Q: The target is the microcin J25-processing protein McjB C-terminal domain-containing protein from Thalassospira sp. HJ, possibly just one domain of it: MLEAAFRLVVTWLIITGLPYSRIVPRHGACRSAAEGVERDLSVRLMAEQQLTVQEIRWAIDVAVQHLPINTLCLHQAMVGQRMLRWRKIPSVLFYGLKRDCPVSEFETHAWLVAGQCPVTGYPQAARFDAFASFW

The starting design is an antibody Fv: VH: DVKLVESGGGLVKLGGSLKLSCAASGFTISSYRMSWVRQTPEKRLELVAVIGLKGSDTYYPDTVKGRFTISRDNAQNTLYLQMSSLKSEDTALYYCARYNYSAGAGMAYWGQGTTLTVSS VL: DVVMTQTPLSLPVSLGDQASISCRSSQSIYESYAPFYFHWYLQKPGQSPKLLIYKASSRASGVPDRFSGSGSGTDFTLKISRVEAEDLGVYFCSQVQPYSTTFGGGTKLEIK

The predicted pose of the binder on its target:
């Protein structure tokens, strides 16, 4: 729980100070959305791992609510993925565009899933179509 | 224009073997998760085999595991289902299906089906 | 293993009626996640199944707006606001799992 808060602040500080080209490689190789969906569908978490995913989701949600900074969906997804990777739980970060959005209202969203368990960026992810994935 | 055409169905005796084919057009078969779904005479749908992007990524329910093998031939753009040790409960209409990743991995493309009848 | 239970098994209607079909999954999953991999199919007489509703509520291409889907967790519903003759057939729900997909037993929509 405090780990999530600490990681969110550190991640926010790092991303604020870095150009986009350096942020993207830090959370894994860029892959297609289809590869990401296939990757997630290949993962079957044990009950113990599912509980860990739930705890991480809760910790990030609580930290976001109590931190005095505006964390983006990308920050939350990246922190969640690092916390899961440290615990050797596979996850997929998706990046997508809002469905049926006019060009003038272009909107993106980042979300994280681990073995079909939502971690960050839900329920908003349902309105977006993924175009890239990271793991 | 995605199209899937199943073939190879027929009448087979108990314990026999049969190989089904699914010719794919309008897409590259190795780029998608593919499946075989059967429809029993009672009209129930049951997944019987899945092949992922890597040919070694296969899945079979316990009802057919060890008896059925899914494979594909990238040069022919064709999906296969090798069936052996056939039982009466394997009598069904067999569909080839392709997943659509943007539709939540729904099976958006189905063939017309090919019928397997297992006689005693 | 996951079991998908559809109710009713048969739904006789008059043309123009509202119809409602329910599907329940035996396995508890997270409410905000479950709709992502929940889908409805329609099989008209003599045809193969066709994807009707994906991600619980999104209509597939060419599906009229009289079809609507909803639900989360383990409980999902398909509604048809005004049944037309072309809507008759068997409706299947499905849930995607790791390496698999499970279908409901089907609901036959038919003229009473």
């Amino acid at each position: 729980m405090l780990e999530a808060a600490f990681r969110l602040v550190v991640t926010w500080l790092i991303i604020t100070g870095l150009p986009y080209s350096r942020i993207v490689p830090r959370h894994g190789a860029c892959r297609s959305a289809a590869e990401g969906v296939e990757r997630d569908l290949s993962v079957r978490l044990m009950a113990e791992q599912q509980l860990t995913v739930q705890e991480i989701r809760w910790a990030i949600d609580v930290a976001v609510q109590h931190l005095p900074i505006n964390t983006l969906c990308l920050h939350q997804a990246m922190v969640g993925q690092r916390m899961l990777r440290w615990r050797k739980i596979p996850s997929v970060l998706f990046y997508g565009l809002k469905r049926d959005c006019p060009v003038s209202e272009f909107e993106t969203h980042a979300w994280l899933v681990a073995g079909q368990c939502p971690v960050t960026g839900y329920p908003q992810a349902a309105r977006f179509d993924a175009f890239a994935s990271f793991w | 224009d995605v199209k899937l055409v199943e073939s190879g169905g027929g009448l087979v005796k108990l314990g026999g073997s049969l190989k089904l084919s699914c010719a794919a057009s309008g897409f590259t078969i190795s780029s998608y998760r593919m499946s075989w779904v059967r429809q029993t005479p009672e009209k129930r749908l049951e997944l019987v085999a899945v092949i992922g992007l890597k040919g070694s990524d296969t899945y079979y329910p316990d009802t057919v595991k060890g008896r059925f093998t899914i494979s594909r031939d990238n040069a022919q753009n064709t999906l296969y289902l090798q069936m052996s040790s056939l039982k009466s409960e394997d009598t069904a209409l067999y569909y080839c299906a392709r997943y659509n990743y943007s539709a939540g991995a729904g099976m958006a493309y189905w063939g017309q089906g090919t019928t397997l009848t297992v006689s005693s | 293993d996951v079991v998908m239970t559809q109710t009713p098994l048969s739904l006789p209607v008059s043309l123009g009626d509202q119809a409602s079909i329910s599907c329940r999954s035996s396995q508890s999953i997270y409410e905000s996640y479950a709709p992502f991999y929940f889908h409805w199919y329609l099989q008209k007489p003599g045809q193969s199944p066709k994807l009707l509703i994906y991600k619980a509520s999104s209509r597939a291409s060419g599906v009229p707006d009289r079809f609507s889907g909803s639900g989360s967790g383990t409980d999902f519903t398909l509604k048809i606001s005004r049944v037309e003759a072309e809507d008759l057939g068997v409706y299947f729900c499905s849930q995607v799992q790791p390496y698999s997909t499970t279908f409901g037993g089907g609901t036959k929509l038919e003229i009473k």

How does it sit on the target?

A: All structures and binding outcomes here are computed, not measured. Numbering is sequential along each chain. Binder residues carry VH or VL, and the rest are the target's.

VH Arg33, VH Leu53 and VH Tyr101 gather around Glu38 on a target helix. VL CDR1 lies across Gln116, Pro118 and the stretch from Tyr122 to Ala126.

Q: VL Tyr30 hydrogen-bonds to Gln54 and rests on Arg57 and Pro118, while VL Phe36 covers Tyr122, Ala125 and Ala126. Do VL Y30N and F36Q strengthen the hold?

A: Yes, predicted binding strengthens, and both carry forward. VL Asn30 only grazes Gln50, and VL Gln36 brushes Phe94, Trp111, Val113 and Tyr122. Such light contacts don't explain the gain.

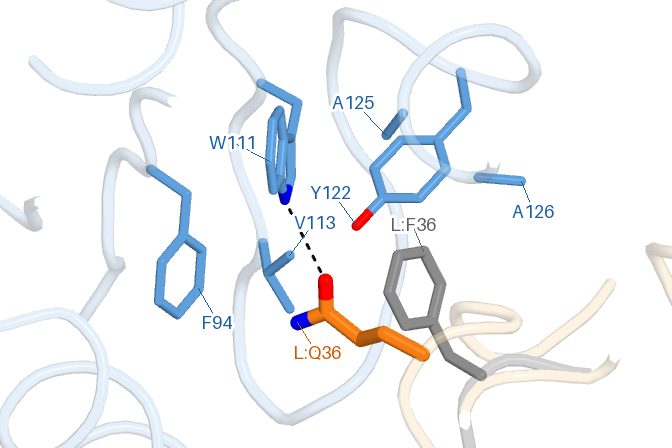
VL F36Q near Trp111, Tyr122 and Ala126, with the old side chain gray, the new one orange and target residues blue. Throughout, dashed lines are the polar contacts of just the one model drawn; only those that persist from model to model count as bonds in the text.

Q: VH Arg33 forms a salt bridge with Glu38. VL Ala34 touches Tyr122 and shares a backbone hydrogen bond with Gln116. Should I prioritize VH R33H with VL A34F?

A: No, predicted binding falls sharply, and no reliable pose emerges. Histidine, shorter and mostly neutral, probably loses the salt bridge, though the bulky phenylalanine could also be responsible.

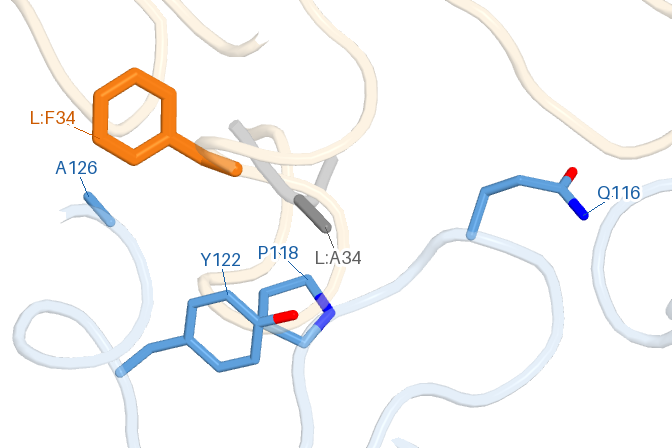
VL A34F near Gln116 and Tyr122, laid onto the earlier design's pose.

Q: VH Leu53 leans on Glu38, and VH Asp57 puts a like charge nearby. Do VH L53G and D57S tend to improve or spoil binding?

A: They are predicted to spoil it badly, leaving the placement uncertain. Removing repulsion ought to help, so losing the leucine's packing may be the cost, but neither mutation is tested alone.

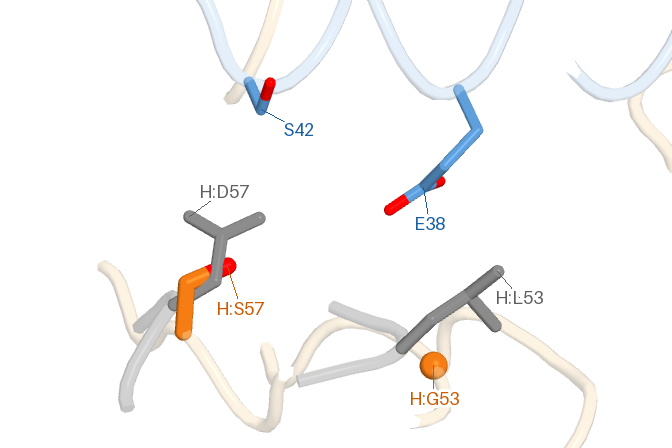
VH L53G and D57S near Glu38 and Ser42, laid onto the earlier design's pose.

Q: VL Ala34 meets Gln116 and Tyr122, and VL Ser57 just reaches Arg99. Would a design with VL A34S and S57I bind less well than the best design so far?

A: No, it is expected to bind about as well, and neither mutation is kept. VL Ser34 skims Gln116, Pro118 and Tyr122, while VL Ile57 rests against Ala126 and Arg127. That packing may offset the lost backbone bond.

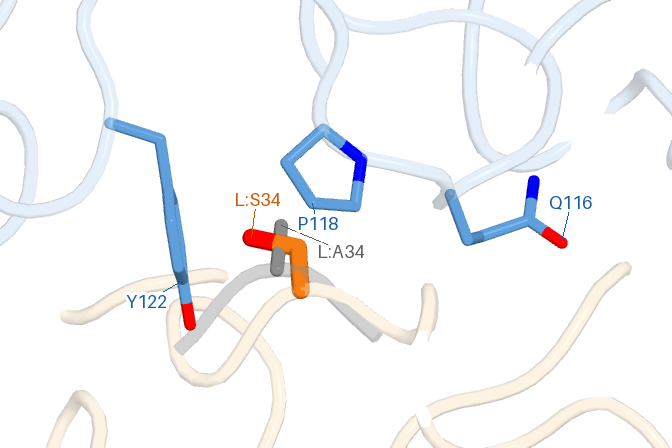
VL A34S beside Gln116, Pro118 and Tyr122.

Q: VL Asn30 grazes Gln50, and VL Lys55 now forms a salt bridge with Asp129. How do VL N30H and K55W affect the thermodynamic favorability of binding?

A: It drops steeply in the prediction, with no dependable pose. Tryptophan cannot replace the charge pairing with Asp129, a plausible cause, although the histidine may contribute.

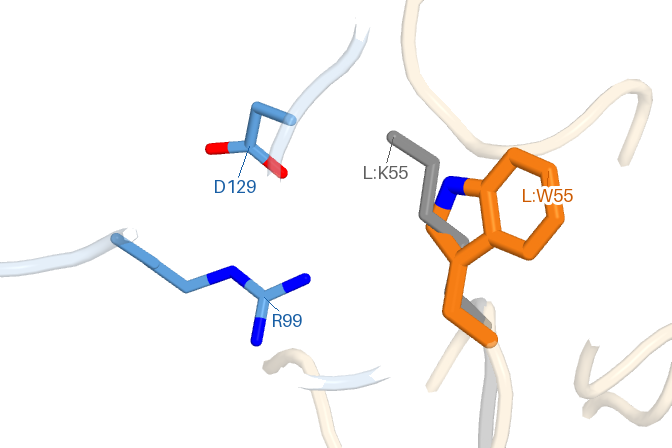
VL K55W near Arg99 and Asp129, laid onto the earlier design's pose.

Q: VH Gly52 brushes Glu38, VH Ala103 has no stable contact, and VL Ile29 skims Gln50. True or false: VH G52P and A103G with VL I29L would favor binding.

A: True, as modelled, and all three carry forward. VH Pro52 still only brushes Glu38, and the other two make no lasting contact. Elsewhere, hydrogen bonds appear from VL Gln36 to Tyr122, VL Tyr54 to Arg99 and VL Lys55 to the Phe128 backbone, and VH Asp57 no longer sits close to Glu38. The benefit may come from how the loops settle.

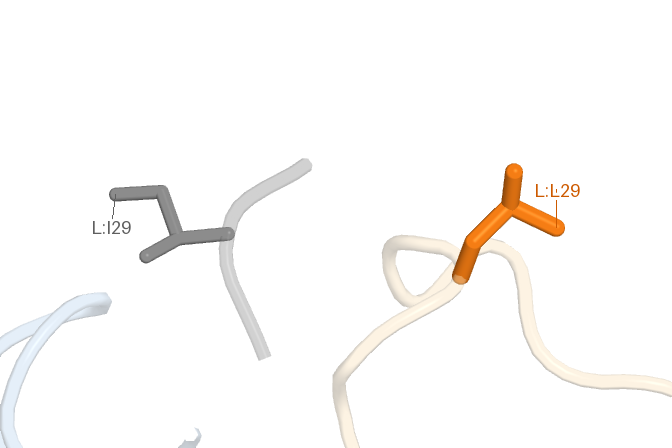
VL I29L, with the old binder laid onto the new pose and no target residue close enough to draw.

Q: VH Gly106 has no steady partner, VL Ala34 bonds to the Gln116 backbone, and VL Pro35 lies against Tyr122. Do VH G106Y with VL A34R and P35L strengthen the hold?

A: Yes, computed binding strengthens, making this the best design so far. Of the new residues, only VL Leu35 makes steady contact, with Ala126. VL Asn30 gains Pro118 and a bond to the Gln116 backbone, and VH Arg33 adds packing against Glu38. This rearrangement may outweigh the hydrogen bonds lost to Trp111 and Asp40.

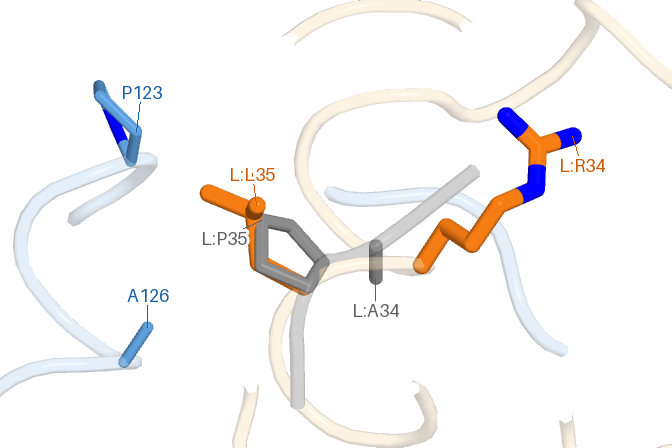
VL A34R and P35L near Pro123 and Ala126, with the old binder laid onto the new pose.

Q: VH Gly103 lightly touches Val37, Trp111 and Ala130. VL Tyr37 rests on Val37 and Leu41, and VL Lys55 holds Phe128 and Asp129. Should I prioritize VH G103N with VL Y37F and K55I?

A: No, predicted binding falls a long way. VH Asn103 meets Trp111 and bonds to the Ala125 and Phe128 backbones, and VL Phe37 keeps Leu41. But VL Ile55 merely grazes Arg99 and Ala126, and VH Ser102 loses its backbone bond with Ala130. The new bonds apparently cannot repay that loss and the missing salt bridge.

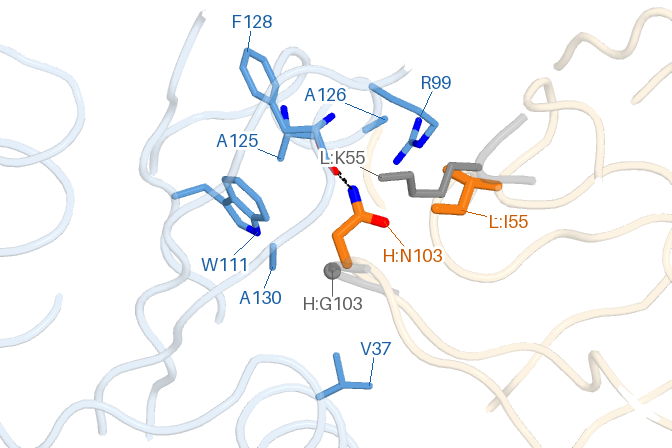
VH G103N and VL K55I among Arg99, Trp111, Ala125 and Phe128.

Q: VH Leu53 contacts Glu38, VL Tyr37 contacts Val37 and Leu41, and VL Lys55 pairs with Asp129. Do VH L53H with VL Y37V and K55Y improve or spoil binding?

A: They spoil it severely in the prediction, and no convincing pose remains. Disturbing the packing on the helix while removing a salt bridge is the likely trouble.

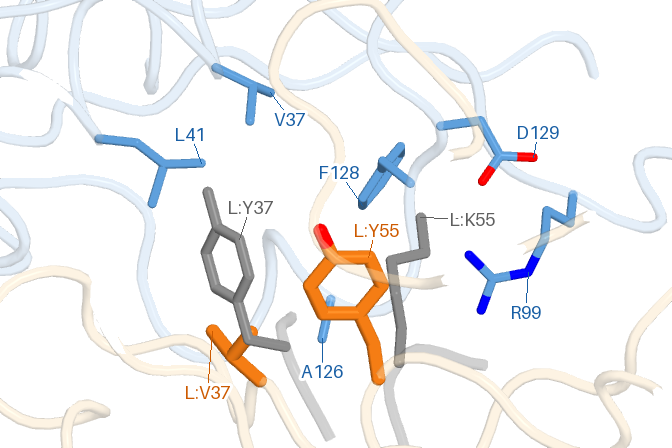
VL K55Y and Y37V near Val37, Leu41 and Asp129, laid onto the earlier design's pose.

Q: VL Asn30 bonds to the Gln116 backbone and touches Cys117 and Pro118. VL Gln36 bonds to Tyr122 and touches Ala126. Would a design with VL N30L and Q36Y bind less well?

A: Yes, far less well, as modelled. VL Leu30 loses steady contact, while VL Tyr36 bonds to Trp111 and lies against Tyr122 and Ala125. The binder shifts, losing bonds to Ala130 and Asp40. Both VL positions seem to suit amides, though they only ever change together.

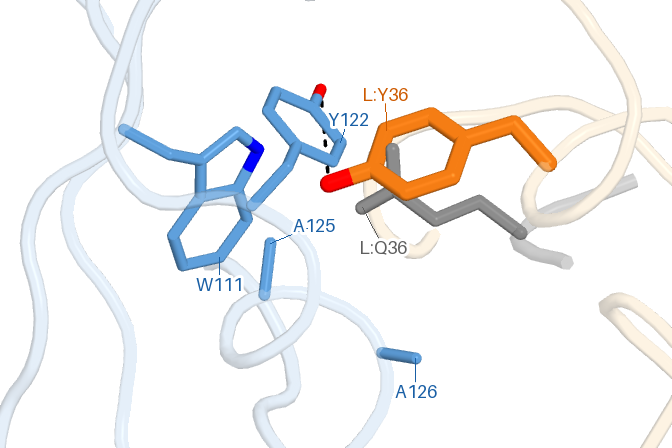
VL Q36Y among Trp111, Tyr122, Ala125 and Ala126.

Q: VH Tyr101 lies along Ala34 and Val37 and bonds to Glu38. VL Tyr33 bonds to Asp40 and covers Val113, Gln116 and Pro118, and VL Pro98 meets Leu41 and Gln116. How do VH Y101D with VL Y33Q and P98V affect the favorability of binding?

A: Computed favorability goes far down, with no trustworthy pose. Aspartate removes a ring from the helix and would put negative charge beside Glu38, which may explain part of the drop.

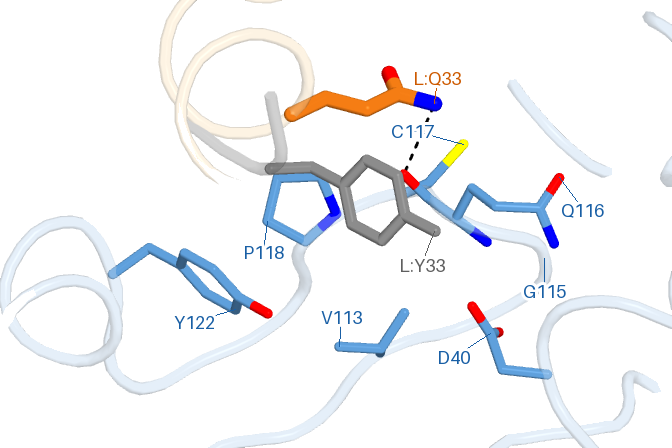
VL Y33Q near Asp40, Val113, Gln116 and Pro118.

Q: VL Tyr33 has that bond to Asp40, and VL Tyr99 rests against Arg44. True or false: VL Y33V and Y99S would favor binding.

A: True, by prediction, and both are kept. VL Val33 fits against Gln116, Pro118 and Tyr122, VL Ser99 hydrogen-bonds to Arg44, and VL Leu29 now reaches Gln116. Smaller side chains may seat the loops better, despite the lost bonds to Asp40 and the Gln116 backbone.

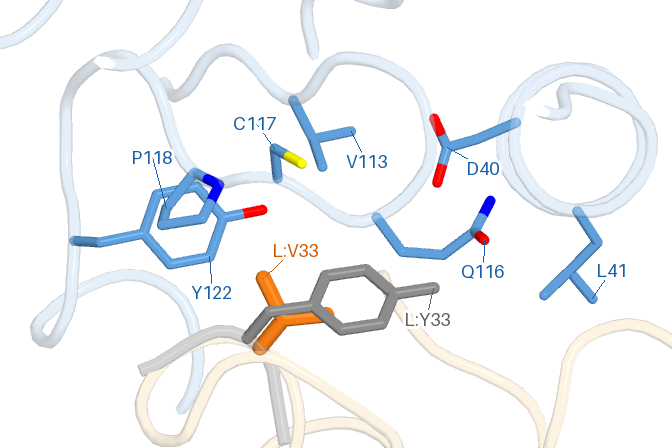
VL Y33V near Asp40, Gln116, Pro118 and Tyr122.

Q: VL Leu29 touches Gln116, and VL Lys55 holds the Phe128 backbone and Asp129. Do VL L29N and K55R strengthen the hold?

A: No, predicted binding gets much weaker. VL Arg55 keeps both partners and adds the Ala125 backbone, but its charge comes close to Arg99. VL Asn29 has no steady contact, and the pose moves. Either repulsion or lost packing could be responsible.

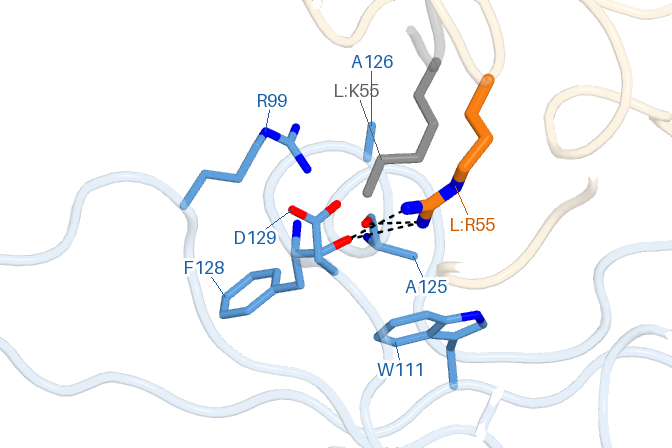
VL K55R among Arg99, Ala125, Phe128 and Asp129.

Q: VH Tyr101 covers Ala34, Val37 and Glu38, VH Gly103 skims Val37, Trp111 and Ala130, and VL Leu29 meets Gln116. Should I prioritize VH Y101R and G103L with VL L29R?

A: No, expected binding falls greatly, and the placement is unresolved. The arginines put charge where neutral side chains pack, and leucine may crowd the glycine's space.

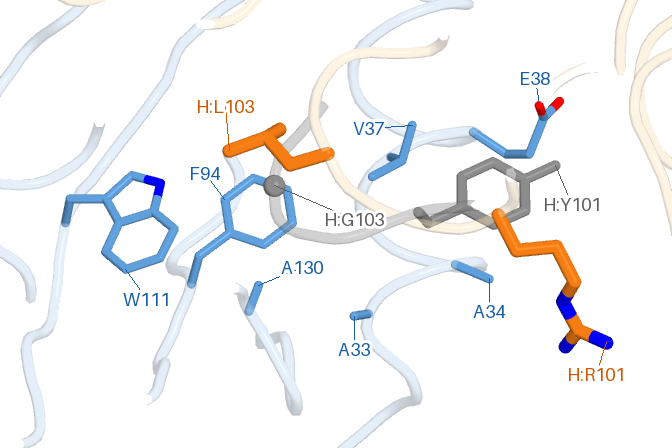
VH Y101R and G103L near Ala34, Val37, Glu38 and Trp111.

Q: VL Val33 sits on Gln116, Pro118 and Tyr122, VL Pro98 meets Leu41 and Gln116, and VL Ser99 bonds to Arg44. Do VL V33Y, P98S and S99Y improve or spoil binding?

A: They are predicted to spoil it. VL Tyr33 regains Asp40, but VL Ser98 only brushes the proline's partners, VL Tyr99 has no stable contact, and VL Leu29 leaves Gln116. The Asp40 bond seems not to repay these losses.

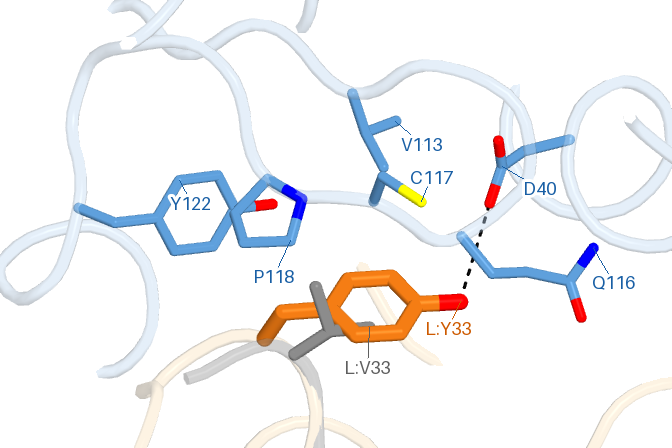
VL V33Y near Asp40, Val113, Gln116 and Pro118.

Q: VH Arg33 pairs with Glu38, VH Gly103 grazes Val37, Trp111 and Ala130, and VL Tyr37 rests on Leu41. Would a design with VH R33K and G103N plus VL Y37F bind less well?

A: Yes, far less well in the prediction, with no settled pose. Lysine may not reproduce arginine's broad contact with Glu38. However, the other two mutations also appear together in an earlier design that fares badly, so the cause stays open.

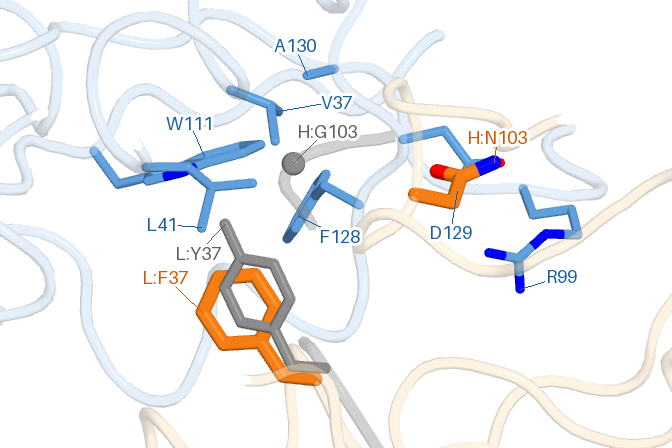
VH G103N and VL Y37F near Val37, Leu41 and Trp111, laid onto the earlier design's pose.

Q: Which design is best overall?

A: It combines VH G52P, A103G and G106Y with VL I29L, Y30N, Y33V, A34R, P35L, F36Q and Y99S. It is predicted to bind far better than the start, through a confidently modelled interface: VH: DVKLVESGGGLVKLGGSLKLSCAASGFTISSYRMSWVRQTPEKRLELVAVIPLKGSDTYYPDTVKGRFTISRDNAQNTLYLQMSSLKSEDTALYYCARYNYSGGAYMAYWGQGTTLTVSS VL: DVVMTQTPLSLPVSLGDQASISCRSSQSLNESVRLQYFHWYLQKPGQSPKLLIYKASSRASGVPDRFSGSGSGTDFTLKISRVEAEDLGVYFCSQVQPSSTTFGGGTKLEIK

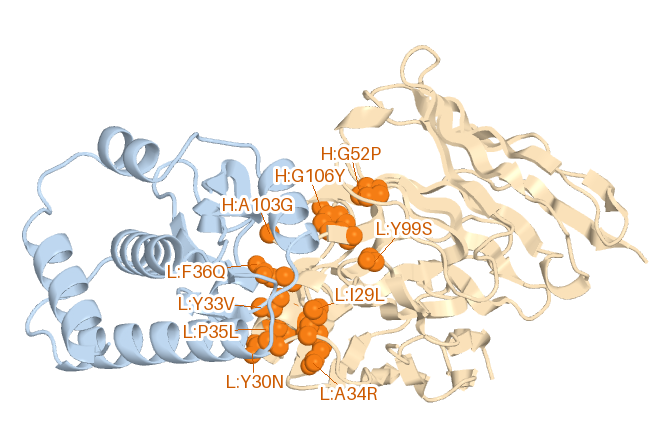
The whole final complex, with the target pale blue, the binder pale orange and side chains that differ from the start as orange spheres.

Q: What does this target want from a binder?

A: Mutations always come in groups here, so preferences at single positions are inferences. Around Glu38, the predictions favor the positive charge of VH Arg33, the hydrophobic VH Leu53, and the ring and hydroxyl of VH Tyr101. At Phe128 to Ala130, they favor the salt bridge and hydrogen bond of VL Lys55, plus backbone pairing by VH Ser102 with little VH Gly103 beside it. VL Tyr54 bonds to both Arg99 and Asp129.

From Gln116 to Ala126, they favor aliphatic side chains at VL 29, 33 and 35 and amides at VL 30 and 36. VL Tyr37 and VL Pro98 cover Leu41, and the small, polar VL Ser99 meets Arg44.

The predictions argue against aromatic rings at VL 30, 33, 36 and 99, against stripping the contacts around Glu38, and against replacing VL Lys55, even with arginine.